The target is a DUF3221 domain-containing protein from Salibacter.

Target sequence: MNISLITGLMLSSALFSCNSTSEGPCGYTDPMFVKMEITSIEPSDEEGIYNVWLQFDQSILAQEKQELGDLRNVKITSDYLTKNHLQEGITLTGKVSELTEGDCEPYVLSWNHGFTD

Starting minibinder: LDLEAAQRAFLADFLENHGIDDPEVQEAMEDIVVENGGGRDLDAVKEALKAFLLELYGPEKEYLVDYFEDDYNYFMQQVRLERARERRRRLQ

Computed backbone of the complex, before any changes:
């Protein structure tokens, strides 16, 4: 019973959150499937590391090109490119939720594509 | 929604994206769509096409099966969204 927690399952959690509160609750849109095209692969300023530029088809991320290494928080070596078969013109897929409420990250991106690190 | 036509368009885009310029491969994949409920059974089409790609391109390009599955899952979402929109229009 809880409480509805179950919440209300989850519904009543919107009622309030006195959580531990280092940040207030964050609201996001329902996830939206997105595609992103690798438009170019270029050497970065760091030796042996590449920038893999992506153009998203929709969402806030489509407003400008994004860099795969930044989005995944990894350094993209030539081995990474080879293992994951990353080439210009290949598309990747993912899901994006965009922030609607709270002082939180502007989006949450999750990847459909399986990467080998 | 003409699902067979949507499937054919999906296949053309997928093959072009991966540089597969072989009309016989495209035709074989289209035949698989037709053989699986005229393309209406999305899960059956997905698994049959995965098996075809694995047999045709594995072991050297086995990664194409993973790319196909990712792209096909996106395609399935688009189909489900369109079906939901059609259902809402009929209720109004």
């Amino acid at each position: 019973m809880n409480i509805s927690l179950i919440t209300g399952l989850m519904l009543s959690s919107a009622l309030f959150s006195c959580n531990s509160t280092s940040e207030g609750p964050c609201g996001y849109t329902d996830p939206m499937f997105v595609k992103m095209e690798i438009t170019s692969i270029e050497p970065s300023d760091e030796e042996g590391i590449y920038n893999v530029w992506l153009q998203f088809d929709q969402s806030i991320l489509a407003q400008e090109k994004q860099e795969l290494g930044d989005l995944r928080n990894v350094k993209i070596t030539s081995d990474y490119l080879t293992k994951n078969h990353l080439q210009e013109g290949i598309t990747l897929t993912g899901k994006v939720s965009e922030l609607t409420e709270g002082d939180c990250e502007p989006y949450v991106l999750s990847w459909n594509h399986g990467f080998t690190d | 929604l003409d699902l067979e036509a949507a499937q054919r368009a999906f296949l053309a885009d997928f093959l072009e994206n991966h540089g597969i310029d072989d009309p016989e491969v495209q035709e074989a994949m289209e035949d698989i769509v037709v053989e699986n409920g005229g393309g209406r059974d999305l899960d059956a089409v997905k698994e049959a096409l995965k098996a075809f790609l694995l047999e045709l391109y594995g072991p050297e390009k086995e990664y194409l099966v993973d790319y196909f599955e990712d792209d096909y899952n996106y395609f399935m979402q688009q189909v489900r969204l369109e079906r939901a929109r059609e259902r809402r229009r009929r209720l109004q």

Nothing here was measured in a lab; structures and outcomes alike are computed predictions.

## Mutant 1: H18R and R83L

H18, on binder helix 1, rests against target I90, while R83, on helix 4, has no steady partner. The binder with these swaps is predicted to underperform the starting design. It finds no reliable pose, so neither swap can be singled out, and both are dropped.

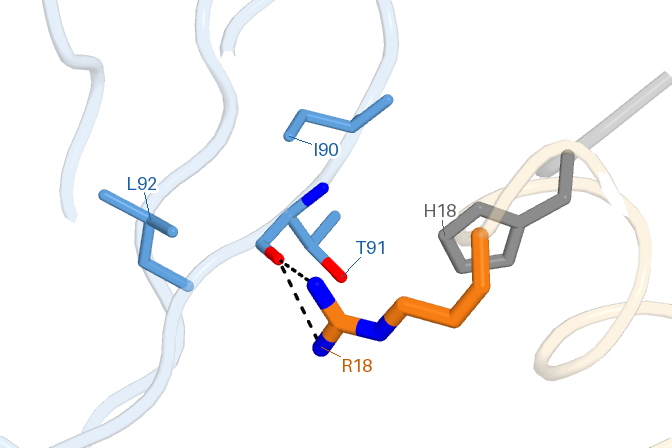
H18R near target I90, T91 and L92, with the old side chain gray, the new one orange and the target blue. Dashes in these pictures mark polar contacts in a single prediction; the text goes by what most predictions agree on, which may be fewer bonds.

## Mutant 2: Y63K and D70R

On helix 4, Y63 lies against target H85, and D70 against target N112 and H113. The pair is a predicted loss for binding. The pose is uncertain, but two long cations may be poor substitutes for a ring and a short acid beside histidines.

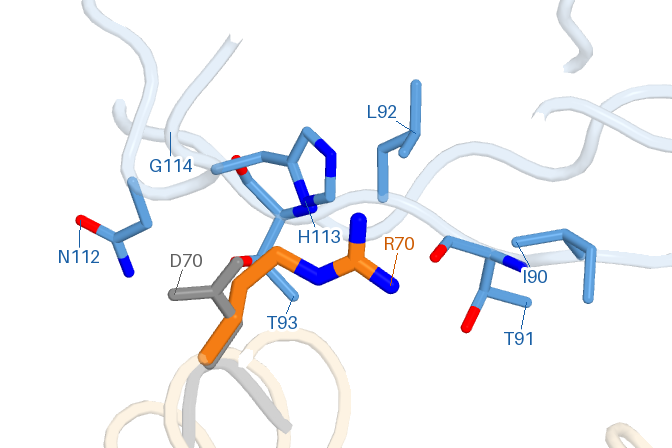
D70R, overlaid on the earlier pose, near target N112 and H113.

## Mutant 3: Y63A and D71S

These swaps shorten Y63, the partner of target H85, and D71, which only grazes target T91 and T93. Placed in the starting design, they seem unfavorable to predicted binding. No clear docking emerges, perhaps because the smaller side chains offer too little surface.

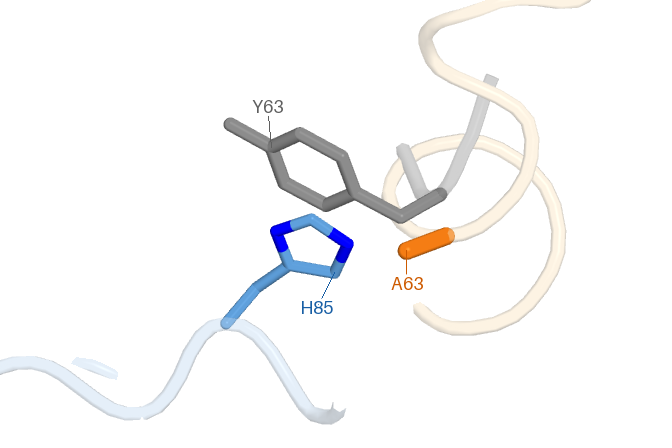
Y63A, overlaid on the earlier pose, beside target H85.

## Mutant 4: Y74E and Q77M

Y74 covers target strand residues F33, V34 and K35 and hydrogen-bonds to target D57, while Q77 leans on F33. This mutant is predicted to bind less well than the start. Its placement is unresolved, but glutamate would give up the ring's packing and bring a like charge toward D57.

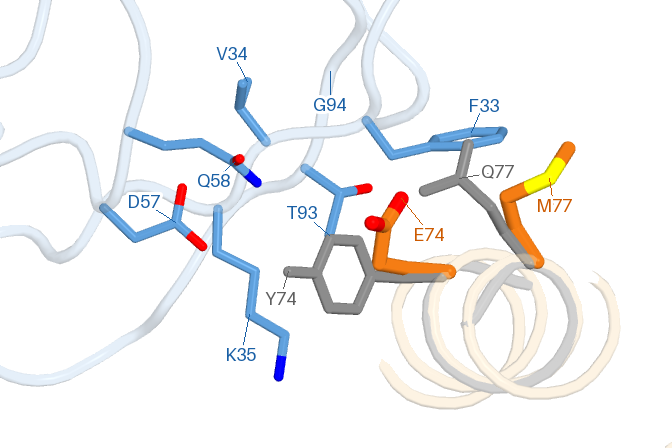
Y74E and Q77M, overlaid on the earlier pose, near target F33, V34, K35 and D57.

## Mutant 5: N17I and Y63K

N17, on helix 1, touches target I90 and hydrogen-bonds to target T91; Y63 meets target H85. The swaps are a computed loss, with no dependable pose. Isoleucine cannot make the side-chain hydrogen bond, though Y63K, shared with mutant 2, could equally be responsible.

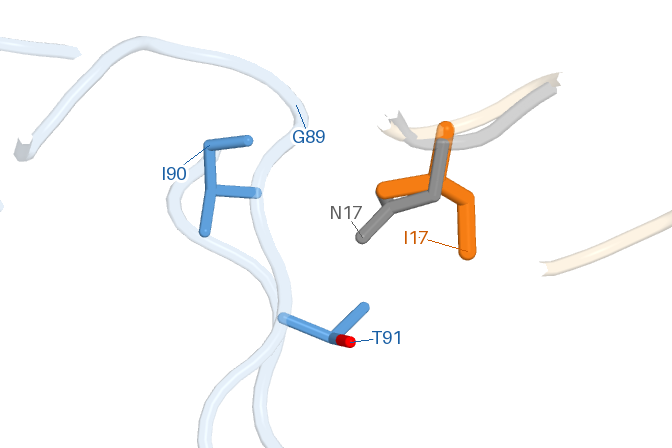
N17I, overlaid on the earlier pose, near target I90 and T91.

## Mutant 6: D71P and Q77E

D71 brushes target T91 and T93, and Q77 sits against target F33. These swaps appear unfavorable to modelled binding. The complex is poorly defined; proline may disrupt helix 4, which carries most of the contacts.

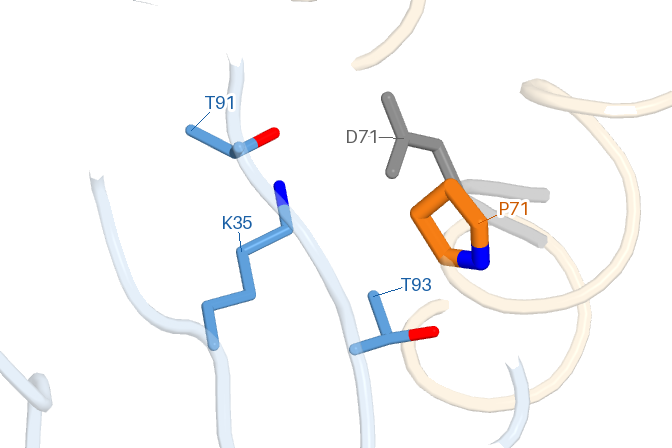
D71P, overlaid on the earlier pose, near target T91 and T93.

## Mutant 7: Y67H and D70K

Y67 hydrogen-bonds to the backbone of target N84 and H85 and nestles against target I90, L92 and H113. D70 adjoins target N112 and H113. The mutant is expected to underperform the start, and it has no settled pose. Histidine may lack tyrosine's reach, and this is another loss involving a cation at 70.

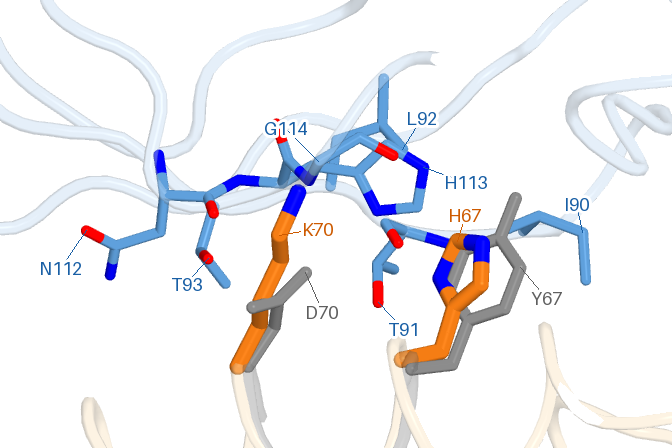
Y67H and D70K, overlaid on the earlier pose, near target I90, L92, N112 and H113.

## Mutant 8: Y67W and Y74G

Both tyrosines have several partners, Y67 around target H85 and L92, and Y74 along target F33 to K35. Replacing them is a predicted loss. No trustworthy pose results, but glycine would empty the strand contact and loosen the helix, whether or not tryptophan fits.

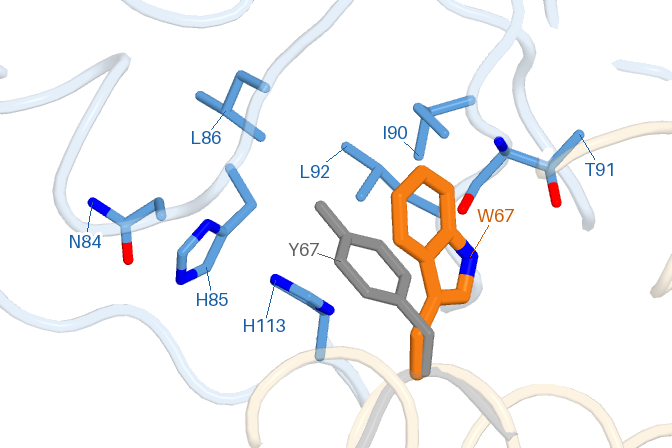
Y67W, overlaid on the earlier pose, near target N84, H85, I90 and L92.

## Mutant 9: Y63F and Q77Y

Y63 contacts target H85, and Q77 contacts target F33. In the predictions, the swaps seem unfavorable to binding. Rings might be expected to suit both partners, and without a credible pose the loss goes unexplained.

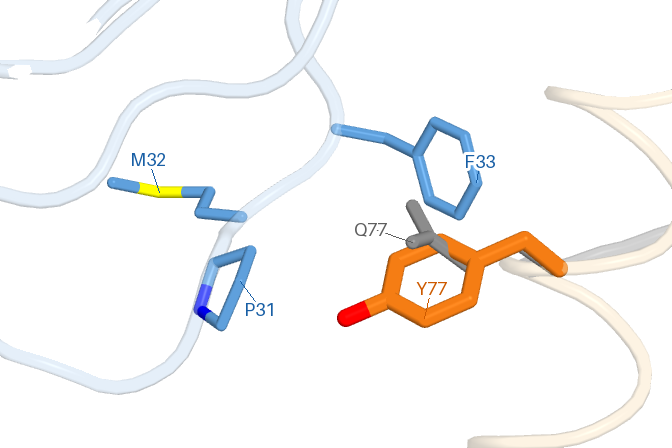
Q77Y, overlaid on the earlier pose, near target M32 and F33.

## Mutant 10: Y63W and Y67L

These tyrosines, a helical turn apart, both touch target H85. The mutant is predicted to fall short of the start, which remains the best design so far. Its docking is unclear, though leucine would forfeit Y67's hydrogen bonds to the target backbone and tryptophan may be too bulky.

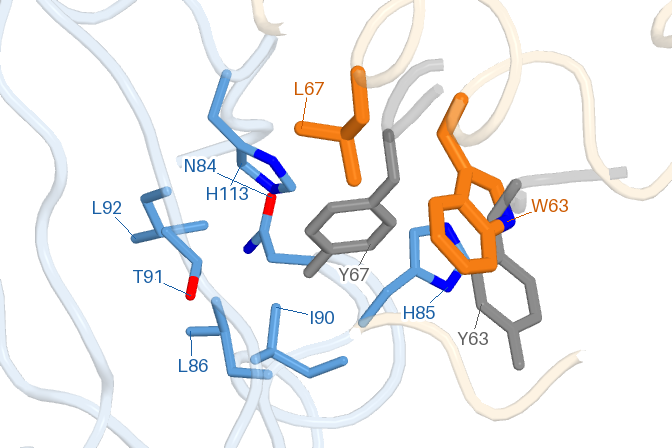
Y67L and Y63W near target N84, H85, I90 and L92.

## Mutant 11: H18R and L56K

H18 rests on target I90, and L56, on helix 3, makes no lasting target contact. The pair is a large predicted gain for binding, and both swaps are carried forward.

R18 hydrogen-bonds to the backbone of target T91, as N17 now does too. D71 gains a hydrogen bond to target T93, while Y67 leaves target I90. Arginine's reach may help engage this strand, yet H18R also appeared in mutant 1, which lost. Either R83L masked a benefit there or K56 matters despite having no steady target contact.

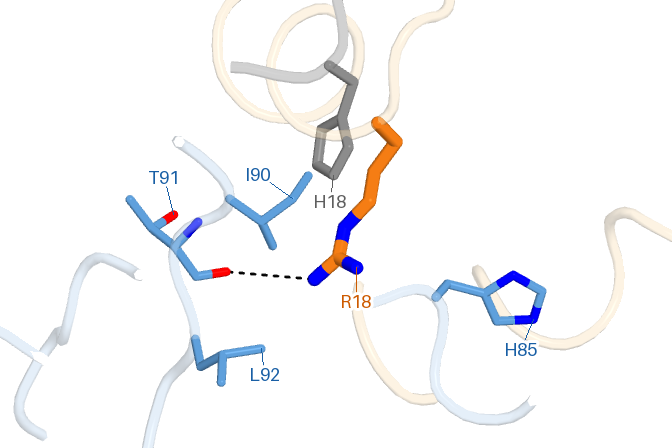
H18R near target I90, T91 and L92.

## Mutant 12: D31R and Y63N

D31, on helix 2, has no regular target partner, and Y63 lies against target H85. Placed in the best design so far, these swaps seem favorable to predicted binding, and both are kept.

R31 makes no steady contact either, but N63 meets target G114 and hydrogen-bonds to its backbone. Y67 now lies against target N112 and F115, its own backbone bonding to N112. The bonds from Y67 to target N84 and from R18 to target T91 disappear, as does D70's contact with target T93. A small amide plausibly suits the exposed backbone at glycine, letting helix 4 settle against this loop.

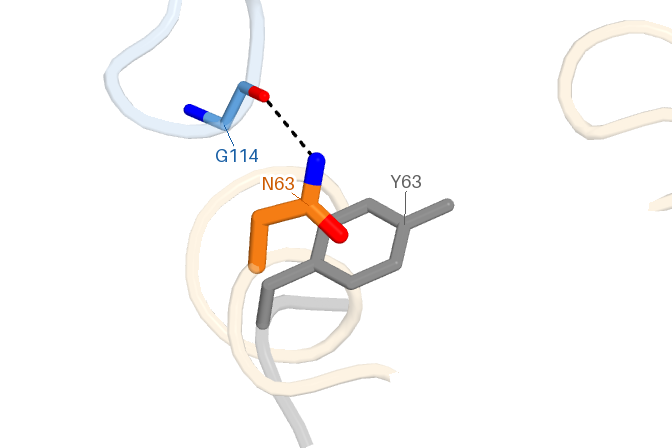
Y63N beside target G114, with the old binder overlaid on the new pose.

## Mutant 13: E16S and Y74L

E16, on helix 1, hydrogen-bonds through its backbone to target H85. Y74 spans target F33, V34, K35 and T93 and bonds to target D57. The mutant is predicted to fall far below the best design so far, with no convincing pose. Serine could keep a backbone bond, so suspicion falls on leucine, which lacks both the flat ring and the hydroxyl.

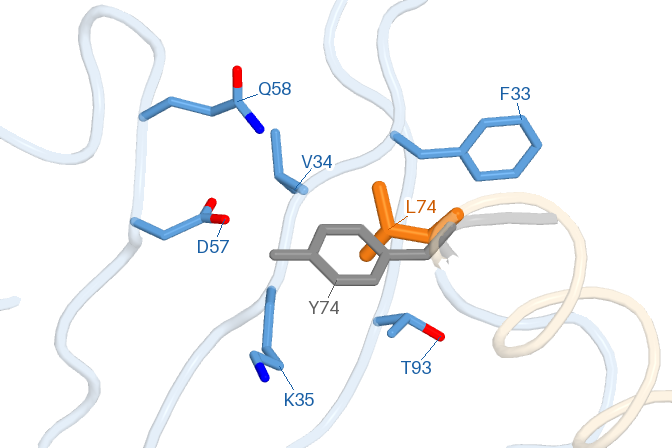
Y74L, overlaid on the earlier pose, near target F33, K35, D57 and T93.

## Mutant 14: E16Y and D70G

E16's backbone bonds to target H85, while D70 sits against target N112 and hydrogen-bonds to both the side chain and backbone of target H113. The swaps are a large computed loss. The pose is undetermined, but glycine would remove the carboxylate holding that loop, and a ring at 16 may add crowding.

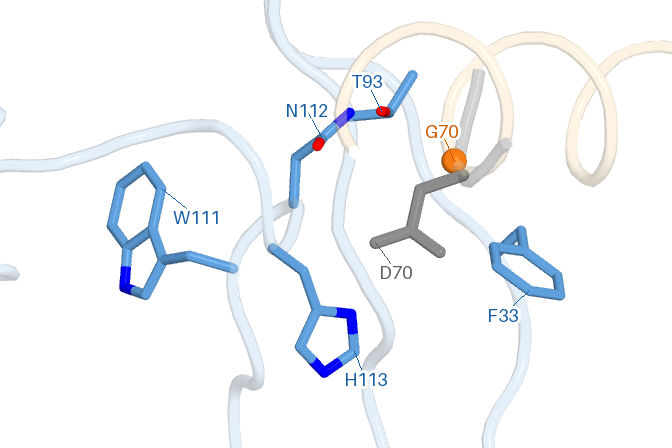
D70G, overlaid on the earlier pose, near target N112 and H113.

## Mutant 15: Y67F and Q78D

Y67 lies along target N112, G114 and F115, with a bond from its backbone to N112, and Q78 skims target Q58. The pair appears strongly unfavorable to predicted binding, and no firm pose remains. Phenylalanine could preserve those contacts, so they do not explain the loss; repulsion between D78 and nearby target D57 is one possibility.

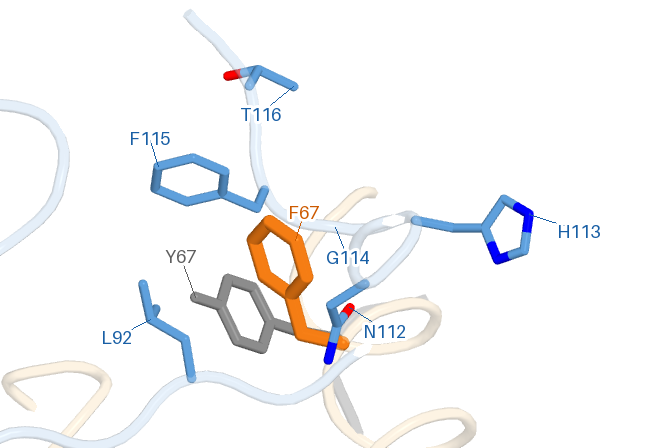
Y67F, overlaid on the earlier pose, near target N112, G114 and F115.

## Mutant 16: D71M and Q78N

D71 hydrogen-bonds to target T93 and N112, whereas Q78 hardly reaches target Q58. This binder is expected to do far worse than the best design so far. It cannot be placed confidently, but methionine is unlikely to replace a carboxylate bridging two polar side chains.

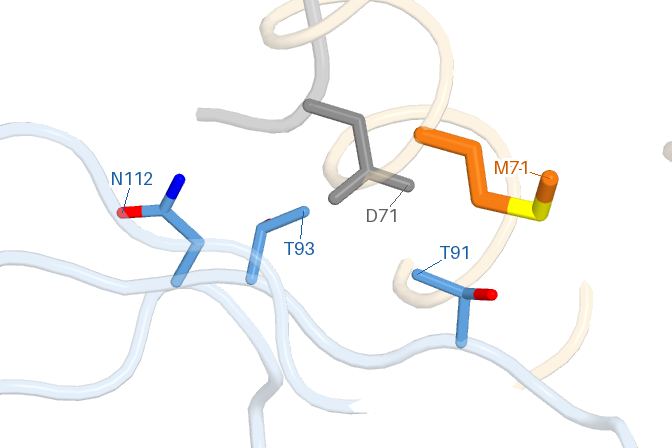
D71M near target T91, T93 and N112.

## Mutant 17: E24D and N63Y

E24, on helix 2, has no steady target contact, and N63 bonds to the backbone of target G114. The pair is a predicted loss and is not kept.

D24 likewise lacks a partner, while Y63 returns to target H85. Y67 regains its bond to target N84 but leaves target N112 and F115, and D70 touches target T93 again. This largely undoes the rearrangement in mutant 12 with R31 still present. That points to asparagine at 63 as the source of that gain, although E24D keeps the test from being clean.

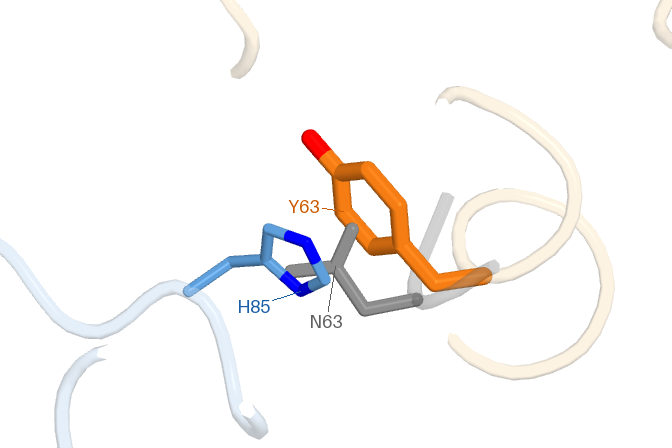
N63Y beside target H85, with the old binder overlaid on the new pose.

## Mutant 18: N17W and N73F

N17 fits against target I90 and T91, bonding to both the backbone and side chain of T91. N73, on helix 4, touches target F33. These swaps seem strongly unfavorable to modelled binding, leaving no reliable pose. Tryptophan, like isoleucine earlier, probably cannot reproduce the amide's bonding, though F73 may contribute too.

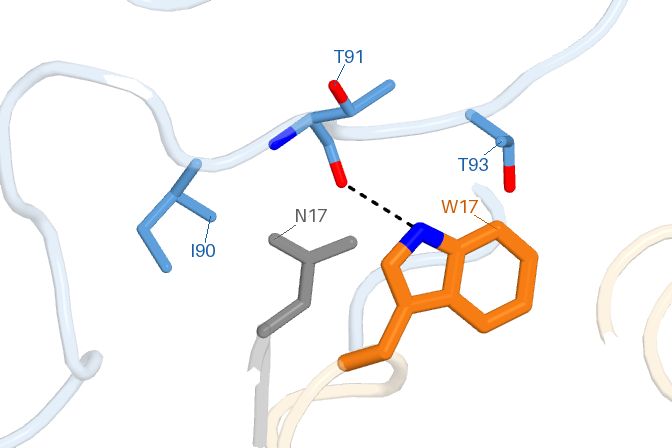
N17W near target I90, T91 and T93.

## Mutant 19: Y67R and D70N

Y67 and D70 together hold the target loop from N112 to F115. The mutant is predicted to underperform the best design so far by a wide margin. With the pose unresolved, the cause may be the missing ring, the neutralized acid beside target H113, or both.

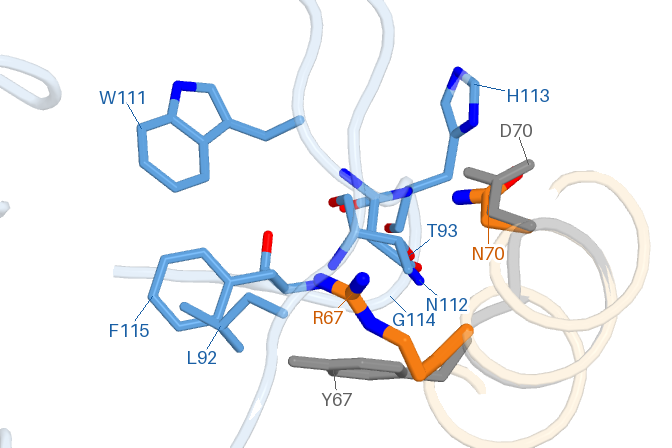
Y67R and D70N, overlaid on the earlier pose, near target N112, H113, G114 and F115.

## What this target wants

The best design overall is mutant 12, carrying H18R, D31R, L56K and Y63N. It has a confidently modelled interface and is predicted to bind far better than the start.

Final sequence: LDLEAAQRAFLADFLENRGIDDPEVQEAMERIVVENGGGRDLDAVKEALKAFLLEKYGPEKENLVDYFEDDYNYFMQQVRLERARERRRRLQ

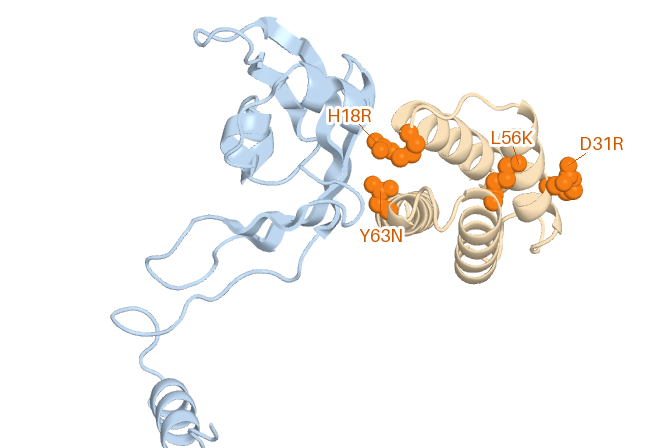
The whole final complex, with the target pale blue, the binder pale orange and the side chains that differ from the start as orange spheres.

Every mutant carried two swaps, so preferences at single positions are inferences. The predictions favor a helix 4 that mixes short polar side chains with tyrosines. Along the target loop from N112 to F115, that means a small amide at 63 for the G114 backbone, D66 against H113, a ring at 67, and an acid at 70 bonding to H113. Another short acid, D71, bridges target T93 and N112.

Farther along, they favor tyrosine at 74, covering target F33 to K35 and bonding to target D57, with the amides N73 and Q77 against F33. On helix 1, a compact amide at 17 bonds to target T91, while E16's backbone meets target H85. R18, R31 and K56 belong to the favored design but make no steady contacts in its final pose, so their roles remain uncertain.

The predictions argue against replacing either Y67 or Y74, returning to a large ring at 63, losing the acids at 70 and 71, putting hydrophobic bulk at 17, or introducing proline or glycine into helix 4.